# Editing a minibinder against a ricin B lectin domain

The target is a ricin B lectin domain-containing protein from Paniceae.

Target sequence: MPQHIRIFCREDINLSVAVRGSTVVLARTNPADESQHWVQEFSGSGMVTDDEGQRAFALVNKATGLALVNKNLITPSDNNLHVQLAPYFGDVRVDLSMLWTLGAADLGGGFREVRVLRDTTQTLNGLGGNVRDGTVVGIFPSHQESPNAVWNLAPVHVSDAE

Starting binder: MTEAEQRRVILKLREAILLLQLEVSRNPNLTVEEGRDIERRADEAMAAFKKETNGDLPESLQRKAAHMRARAKEAIREARRR

Folding the sequences together gives this model.
């Protein structure tokens, strides 16, 4: 049985990363809402690792089947901080833009960075802080002390959701 | 070269090495020809980086490239034994 997870940041553990329309946001946690459930997929990434040896994975949304991606490189002239969604074809080809790693350090309570494989100085972020239902999830330079920038990937008990 | 341009070159090299790592990870039974191709592409990526930057390869990427070459050599040895 594949392990389904919810993803939440330290700033507010009652908000979960969710797909809302075409946008990825933090949403009030609802265990029955599959748009807030993800699968950490290693099969398409093989044994690819970041520079610290952490194995890369895709994050695939249970409700939509779409993978979380970062298709933009951050530059001074082209700041687009939002993450995107793209079809996942793990048995054929994985685009490097859909691969992430967890920071090796436990930053307390099981919270870790979720790093962009292609540039591990960039990490998943509840943009703007003061997170709430509707906060956009995006990419920002690593700030391990920021509670909106460190995450827990926790199992969801699937039988209760159905 | 500006910091932004240097960063972009480093990210391109990182992506090239990551793609090689992915290809090796997906194919446990590389042929001799495939192993040679991977070796060549790793060498070409490193050479392109040195040419574009006139500089040293970042140590972490140097280690990844060396690892990919070693994996290619082992795959060639295994293929010849088959």
């Amino acid at each position: 049985m594949p392990q389904h997870i919810r993803i939440f940041c330290r700033e507010d553990i009652n908000l979960s990363v969710a797909v809302r329309g075409s946008t990825v946001v933090l949403a009030r946690t609802n265990p029955a809402d599959e748009s807030q459930h993800w699968v950490q997929e290693f099969s398409g990434s093989g044994m690819v690792t970041d520079d610290e040896g952490q194995r890369a994975f895709a994050l695939v949304n249970k409700a939509t089947g779409l993978a979380l991606v970062n298709k933009n490189l951050i530059t001074p002239s082209d700041n687009n901080l939002h993450v995107q969604l793209a079809p996942y074809f793990g048995d054929v080809r994985v685009d490097l833009s859909m691969l992430w790693t967890l920071g090796a350090a436990d930053l307390g309570g099981g919270f870790r960075e979720v790093r962009v494989l292609r540039d591990t100085t960039q990490t998943l972020n509840g943009l703007g802080g003061n997170v709430r239902d509707g906060t956009v999830v995006g990419i920002f330079p690593s700030h391990q002390e920021s509670p909106n920038a460190v995450w827990n990937l926790a199992p969801v008990h699937v039988s209760d959701a159905e | 070269m500006t910091e932004a341009e240097q960063r972009r070159v480093i990210l391109k090299l990182r992506e090239a090495i990551l793609l090689l790592q992915l290809e090796v990870s997906r194919n446990p039974n590389l042929t001799v020809e495939e192993g040679r191709d991977i070796e060549r592409r790793a060498d070409e990526a490193m050479a392109a980086f040195k040419k574009e930057t006139n500089g040293d390869l970042p140590e972490s990427l140097q280690r990844k490239a060396a690892h990919m070459r070693a994996r290619a050599k082992e795959a060639i040895r295994e293929a010849r034994r088959r």

All structures and outcomes here are computed predictions, untested by experiment.

## Helix 1 and the end of helix 3

Binder R7 forms a salt bridge with target D119 and hydrogen-bonds to the I74 backbone, while binder R14 pairs with target D51 and rests against R118. Would R7->W with R14->H compromise the binder's hold? Yes, the predicted hold weakens.

W7 lies against target T121, and H14 bonds to the target R118 backbone. Losing both arginines' salt bridges may explain the decline, though neither edit is isolated. The starting design remains the incumbent.

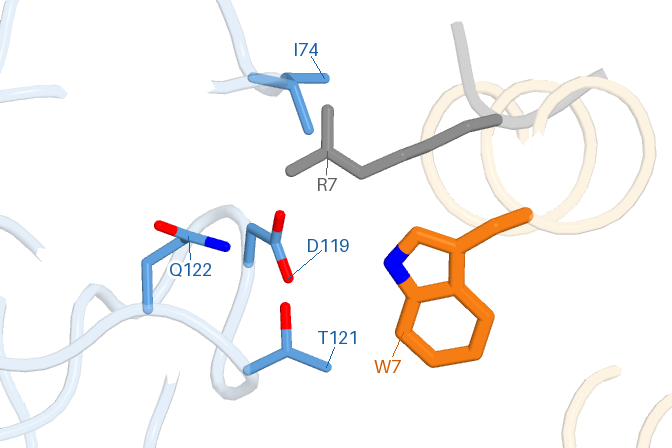
R7->W near target I74, D119, T121 and Q122, with the old side chain gray, the new one orange and target residues blue. In every panel, a dashed line is a polar contact in that particular model; some don't hold up in repeat predictions, and the text doesn't count them.

Binder E78 has no lasting contact with the target. Is binding preserved, improved or reduced following E78->L? Preserved, the prediction says.

L78 also fails to engage the target, which probably explains the small effect. The edit is set aside.

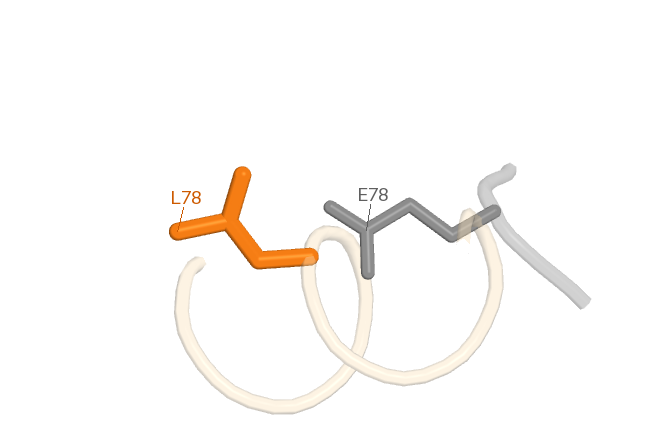
E78->L, with the old binder overlaid on the new pose and no target residue near enough to draw.

Binder Q21 touches target V48 and hydrogen-bonds to the M47 backbone. How does Q21->S rate for binding? Neutral, most likely.

The shorter serine loses the bond and only grazes V48, suggesting that glutamine's contacts are dispensable. The incumbent keeps Q21.

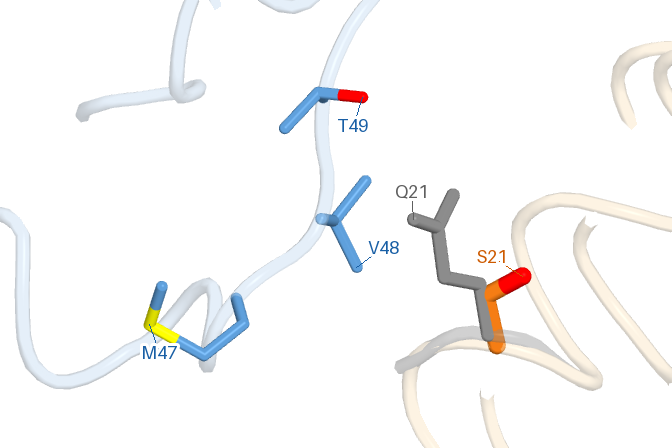
Q21->S beside target M47, V48 and T49.

Binder L19 sits against L96 in a target helix. If we introduce L19->F, should we expect improvement? No, expect a decline.

F19 still meets L96, so the contacts do not explain the result. The rigid ring may simply fit less comfortably than leucine.

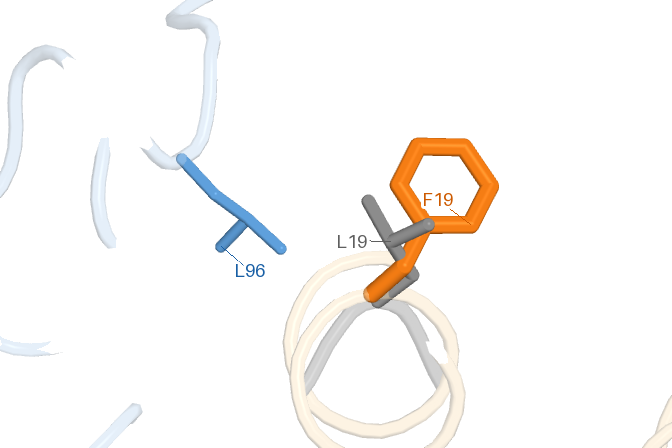
L19->F beside target L96.

## The surface facing the target's M47–D51 loop

Binder H67, on helix 3, makes no steady contact. Would the H67->R mutant bind better or worse than the incumbent? Better, as modelled.

R67 forms a salt bridge with target D51. Arginine is longer than histidine and more reliably positive, which probably helps it engage this acidic residue. This mutant becomes the incumbent.

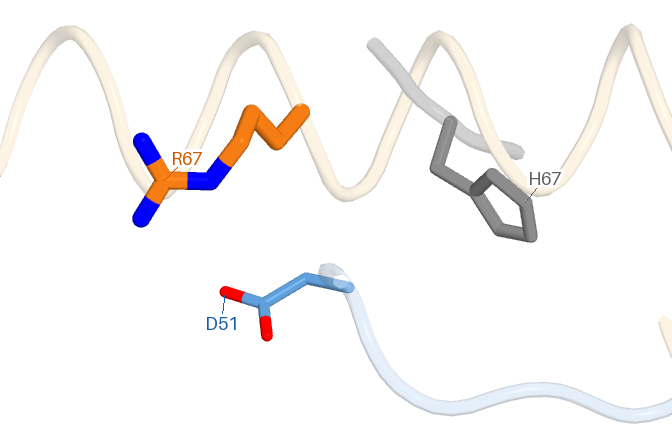
H67->R near target D51, with the old binder overlaid on the new pose.

Binder L22 leans on target V48, and binder A75 brushes target M47. Does the binder bind better with L22->H and A75->I? No, predicted binding is about the same.

H22 touches target V48 and V94, while I75 finds no stable partner. Binder Q21 gains hydrogen bonds and R67 loses its salt bridge, so gains and losses may cancel. Neither edit is kept.

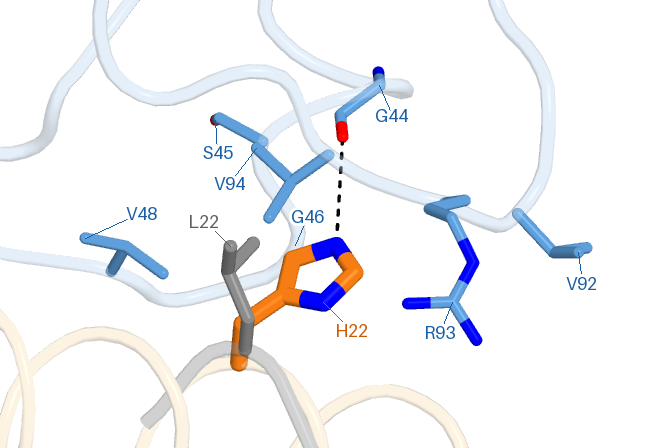
L22->H among target G44, V48, V94 and their neighbours.

The incumbent's R67 pairs with target D51. Would R67->N loosen the binder's hold? Yes, it is expected to.

Short, uncharged N67 has no persistent target contact. Together with the histidine comparison, this suggests that reach and positive charge matter here. R67 stays.

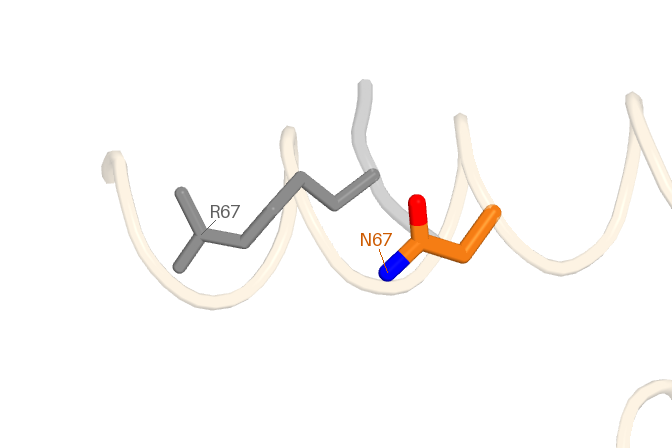
R67->N, with the old binder overlaid on the new pose and no target residue close enough to show.

Binder Q21 now touches target V48 and bonds to the T49 backbone. Does Q21->M preserve, improve or reduce binding? It preserves it in the model.

Methionine keeps the V48 contact without the hydrogen bond, again suggesting a tolerant position. Binder R67's salt bridge also disappears, so losing that pair is not always costly. The incumbent is unchanged.

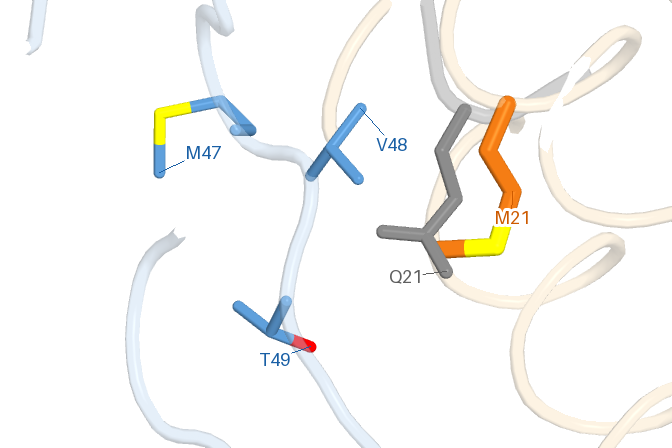
Q21->M beside target M47, V48 and T49.

Binder L22 rests against target V48. How should we rate L22->M? Harmful to predicted binding.

M22 still touches V48. Elsewhere some contacts form, but binder R14, R26 and R67 lose interactions with target R118, V94 and D51, respectively. Since histidine is tolerated alongside A75->I despite similar losses, the contacts offer no clear explanation. L22 stays.

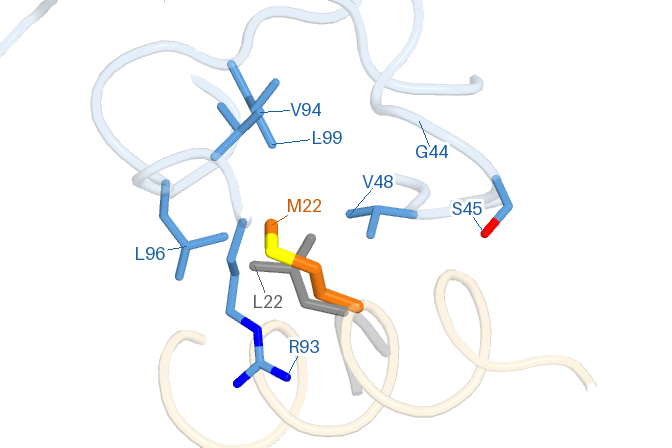
L22->M among target V48, V94, L96 and their neighbours.

Binder L18 nestles against target L96 and L117, while binder R67 pairs with target D51. Should we expect L18->V with R67->P to improve the binder? No, expect a large decline.

The smaller V18 reaches L96 but loses L117, and P67 loses the salt bridge. Proline may also distort helix 3, because it lacks the backbone NH that helices use for hydrogen bonding. Either edit could be responsible, and both are dropped.

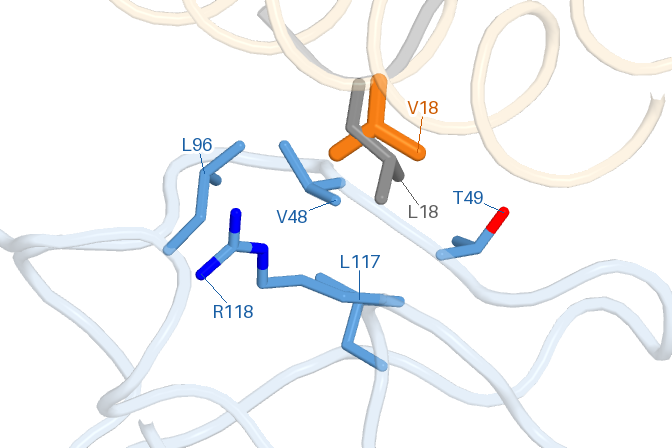
L18->V near target V48, T49, L96, L117 and R118.

In the incumbent carrying R67, binder E78 lies against target M47. Would E78->L now bind better or worse? Better, by prediction.

L78 keeps that contact, and its nonpolar side chain plausibly suits methionine better than a charged one does. The same edit is neutral in the starting design, where position 78 has no steady partner, so its value appears to depend on the pose. L78 joins R67 in the incumbent.

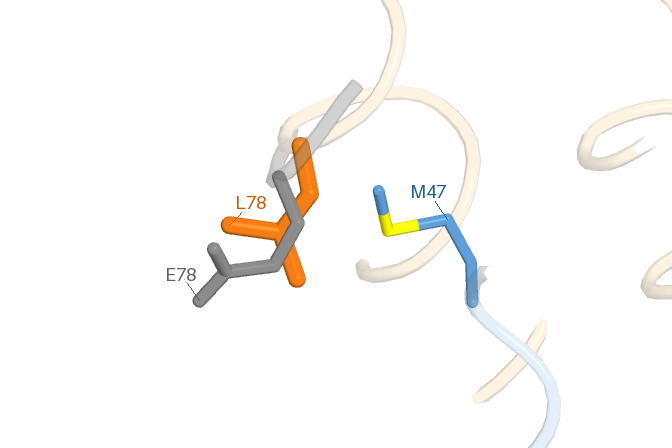
E78->L beside target M47.

## The surface facing target L117 and R118

Binder R14 forms a salt bridge with target D51 and lies along R118. Does the binder bind better with R14->I? No, it is predicted to bind far worse.

The mutant cannot be placed reliably on the target, so its contacts are unknown and the cause stays open. The incumbent stands.

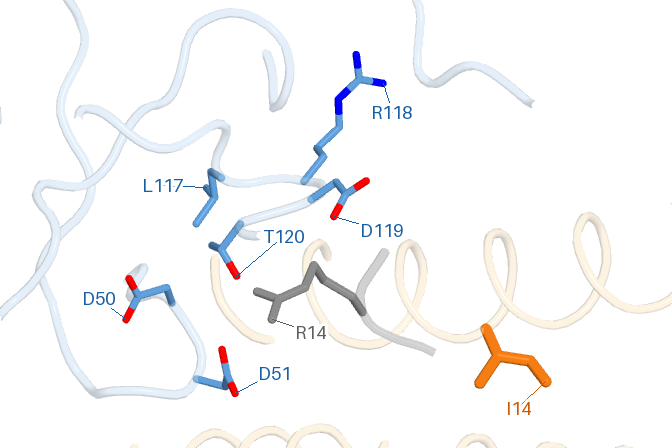
R14->I, with the mutant overlaid on the earlier design's pose near target D51, L117 and R118.

Binder R14 still contacts target D51 and R118, whereas binder R80 has no regular target partner. Would R14->I together with R80->L compromise the hold? Unlikely; the predicted hold tightens greatly.

I14 only skims target L117 and R118, and L80 makes no steady contact. Binder K64 gains a salt bridge with target D51, binder R26 bonds to the target V92 backbone, and binder S25 trades its hydrogen bond to target M47 for packing against it.

Only R80->L separates this mutant from the previous one, yet no direct contact explains the reversal. An indirect effect on the binder's shape or pose is possible. R80->L is not tried alone, so whether I14 helps is unknown. Both edits enter the incumbent.

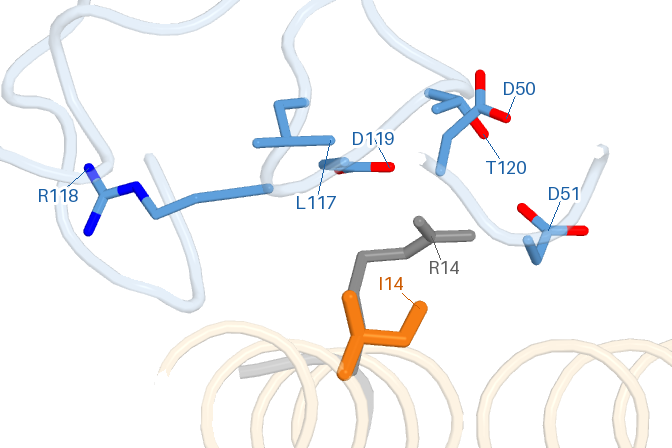
R14->I in the double mutant, near target D51, L117 and R118.

Binder L18 now contacts target L96, L117 and R118, and binder A75 touches target M47. Is binding preserved, improved or reduced following L18->Q and A75->L? Sharply reduced, as computed.

Q18 touches target V48, L96 and L117 and bonds to the T49 and L117 backbones, while L75 stays against M47. The new bonds may not repay the cost of burying a polar amide among nonpolar side chains, although the bulkier L75 could contribute. Neither edit is kept.

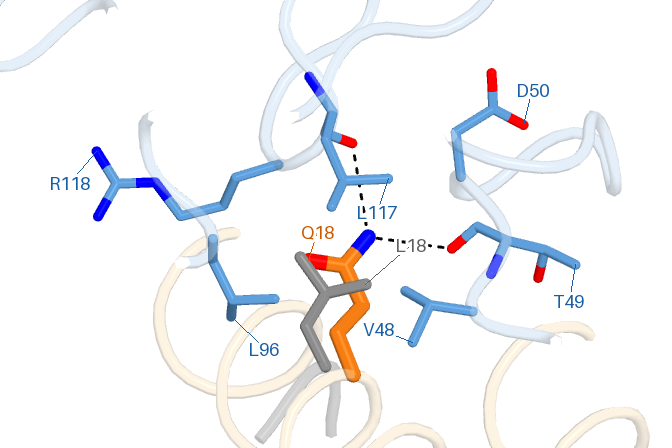
L18->Q among target V48, T49, L96, L117 and R118.

Binder L18 has the same target partners: L96, L117 and R118. Would L18->R alone bind better or worse than the incumbent? Far worse, the model predicts.

R18 still touches L96 and L117 and adds a hydrogen bond to the L117 backbone. This single edit suggests that the leucine-lined patch accommodates a long, charged side chain poorly, even when it finds a bonding partner. L18 stays.

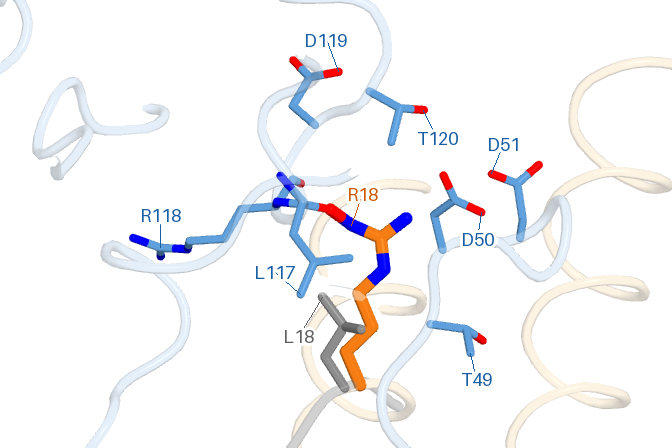
L18->R near target T49, D51, L117 and R118.

## The whole interface

The best design carries R14->I, H67->R, E78->L and R80->L. It has a confidently modelled interface and is predicted to bind far better than the start.

Final binder: MTEAEQRRVILKLIEAILLLQLEVSRNPNLTVEEGRDIERRADEAMAAFKKETNGDLPESLQRKAARMRARAKEAIRLALRR

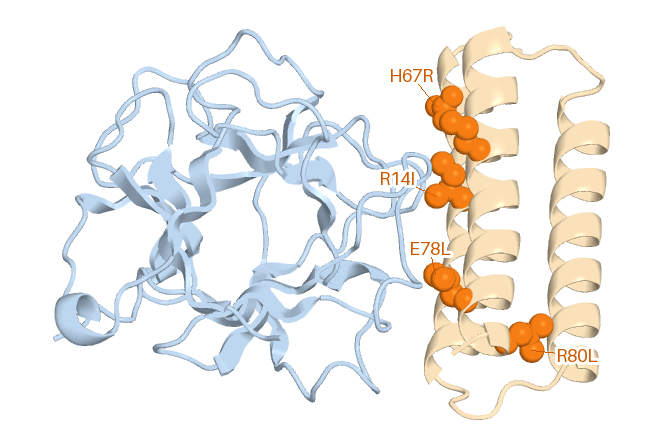
The final complex, with the target pale blue, the binder pale orange and side chains that differ from the start as orange spheres.

On binder helix 1, the predictions favor leucines at 18, 19 and 22, facing the nonpolar surface of target V48, L96 and L117. Binder R7 and R26 flank them, reaching target D119 and the V92 and V94 backbones, respectively. Binder position 21 accepts glutamine, serine or methionine.

On helix 3, they favor a long, positive side chain at 67, which joins binder K64 and R71 around target D51, and leucine at 78 once it can reach target M47. Binder I14 is favored only in the company of L80.

The predictions argue against arginine at binder position 18, phenylalanine at 19, methionine at 22 and asparagine at 67. Glutamine or valine at 18, proline at 67, and W7 with H14 are also suspect, though seen only in paired edits. Throughout, matching a side chain to its surroundings appears to matter more than adding hydrogen bonds.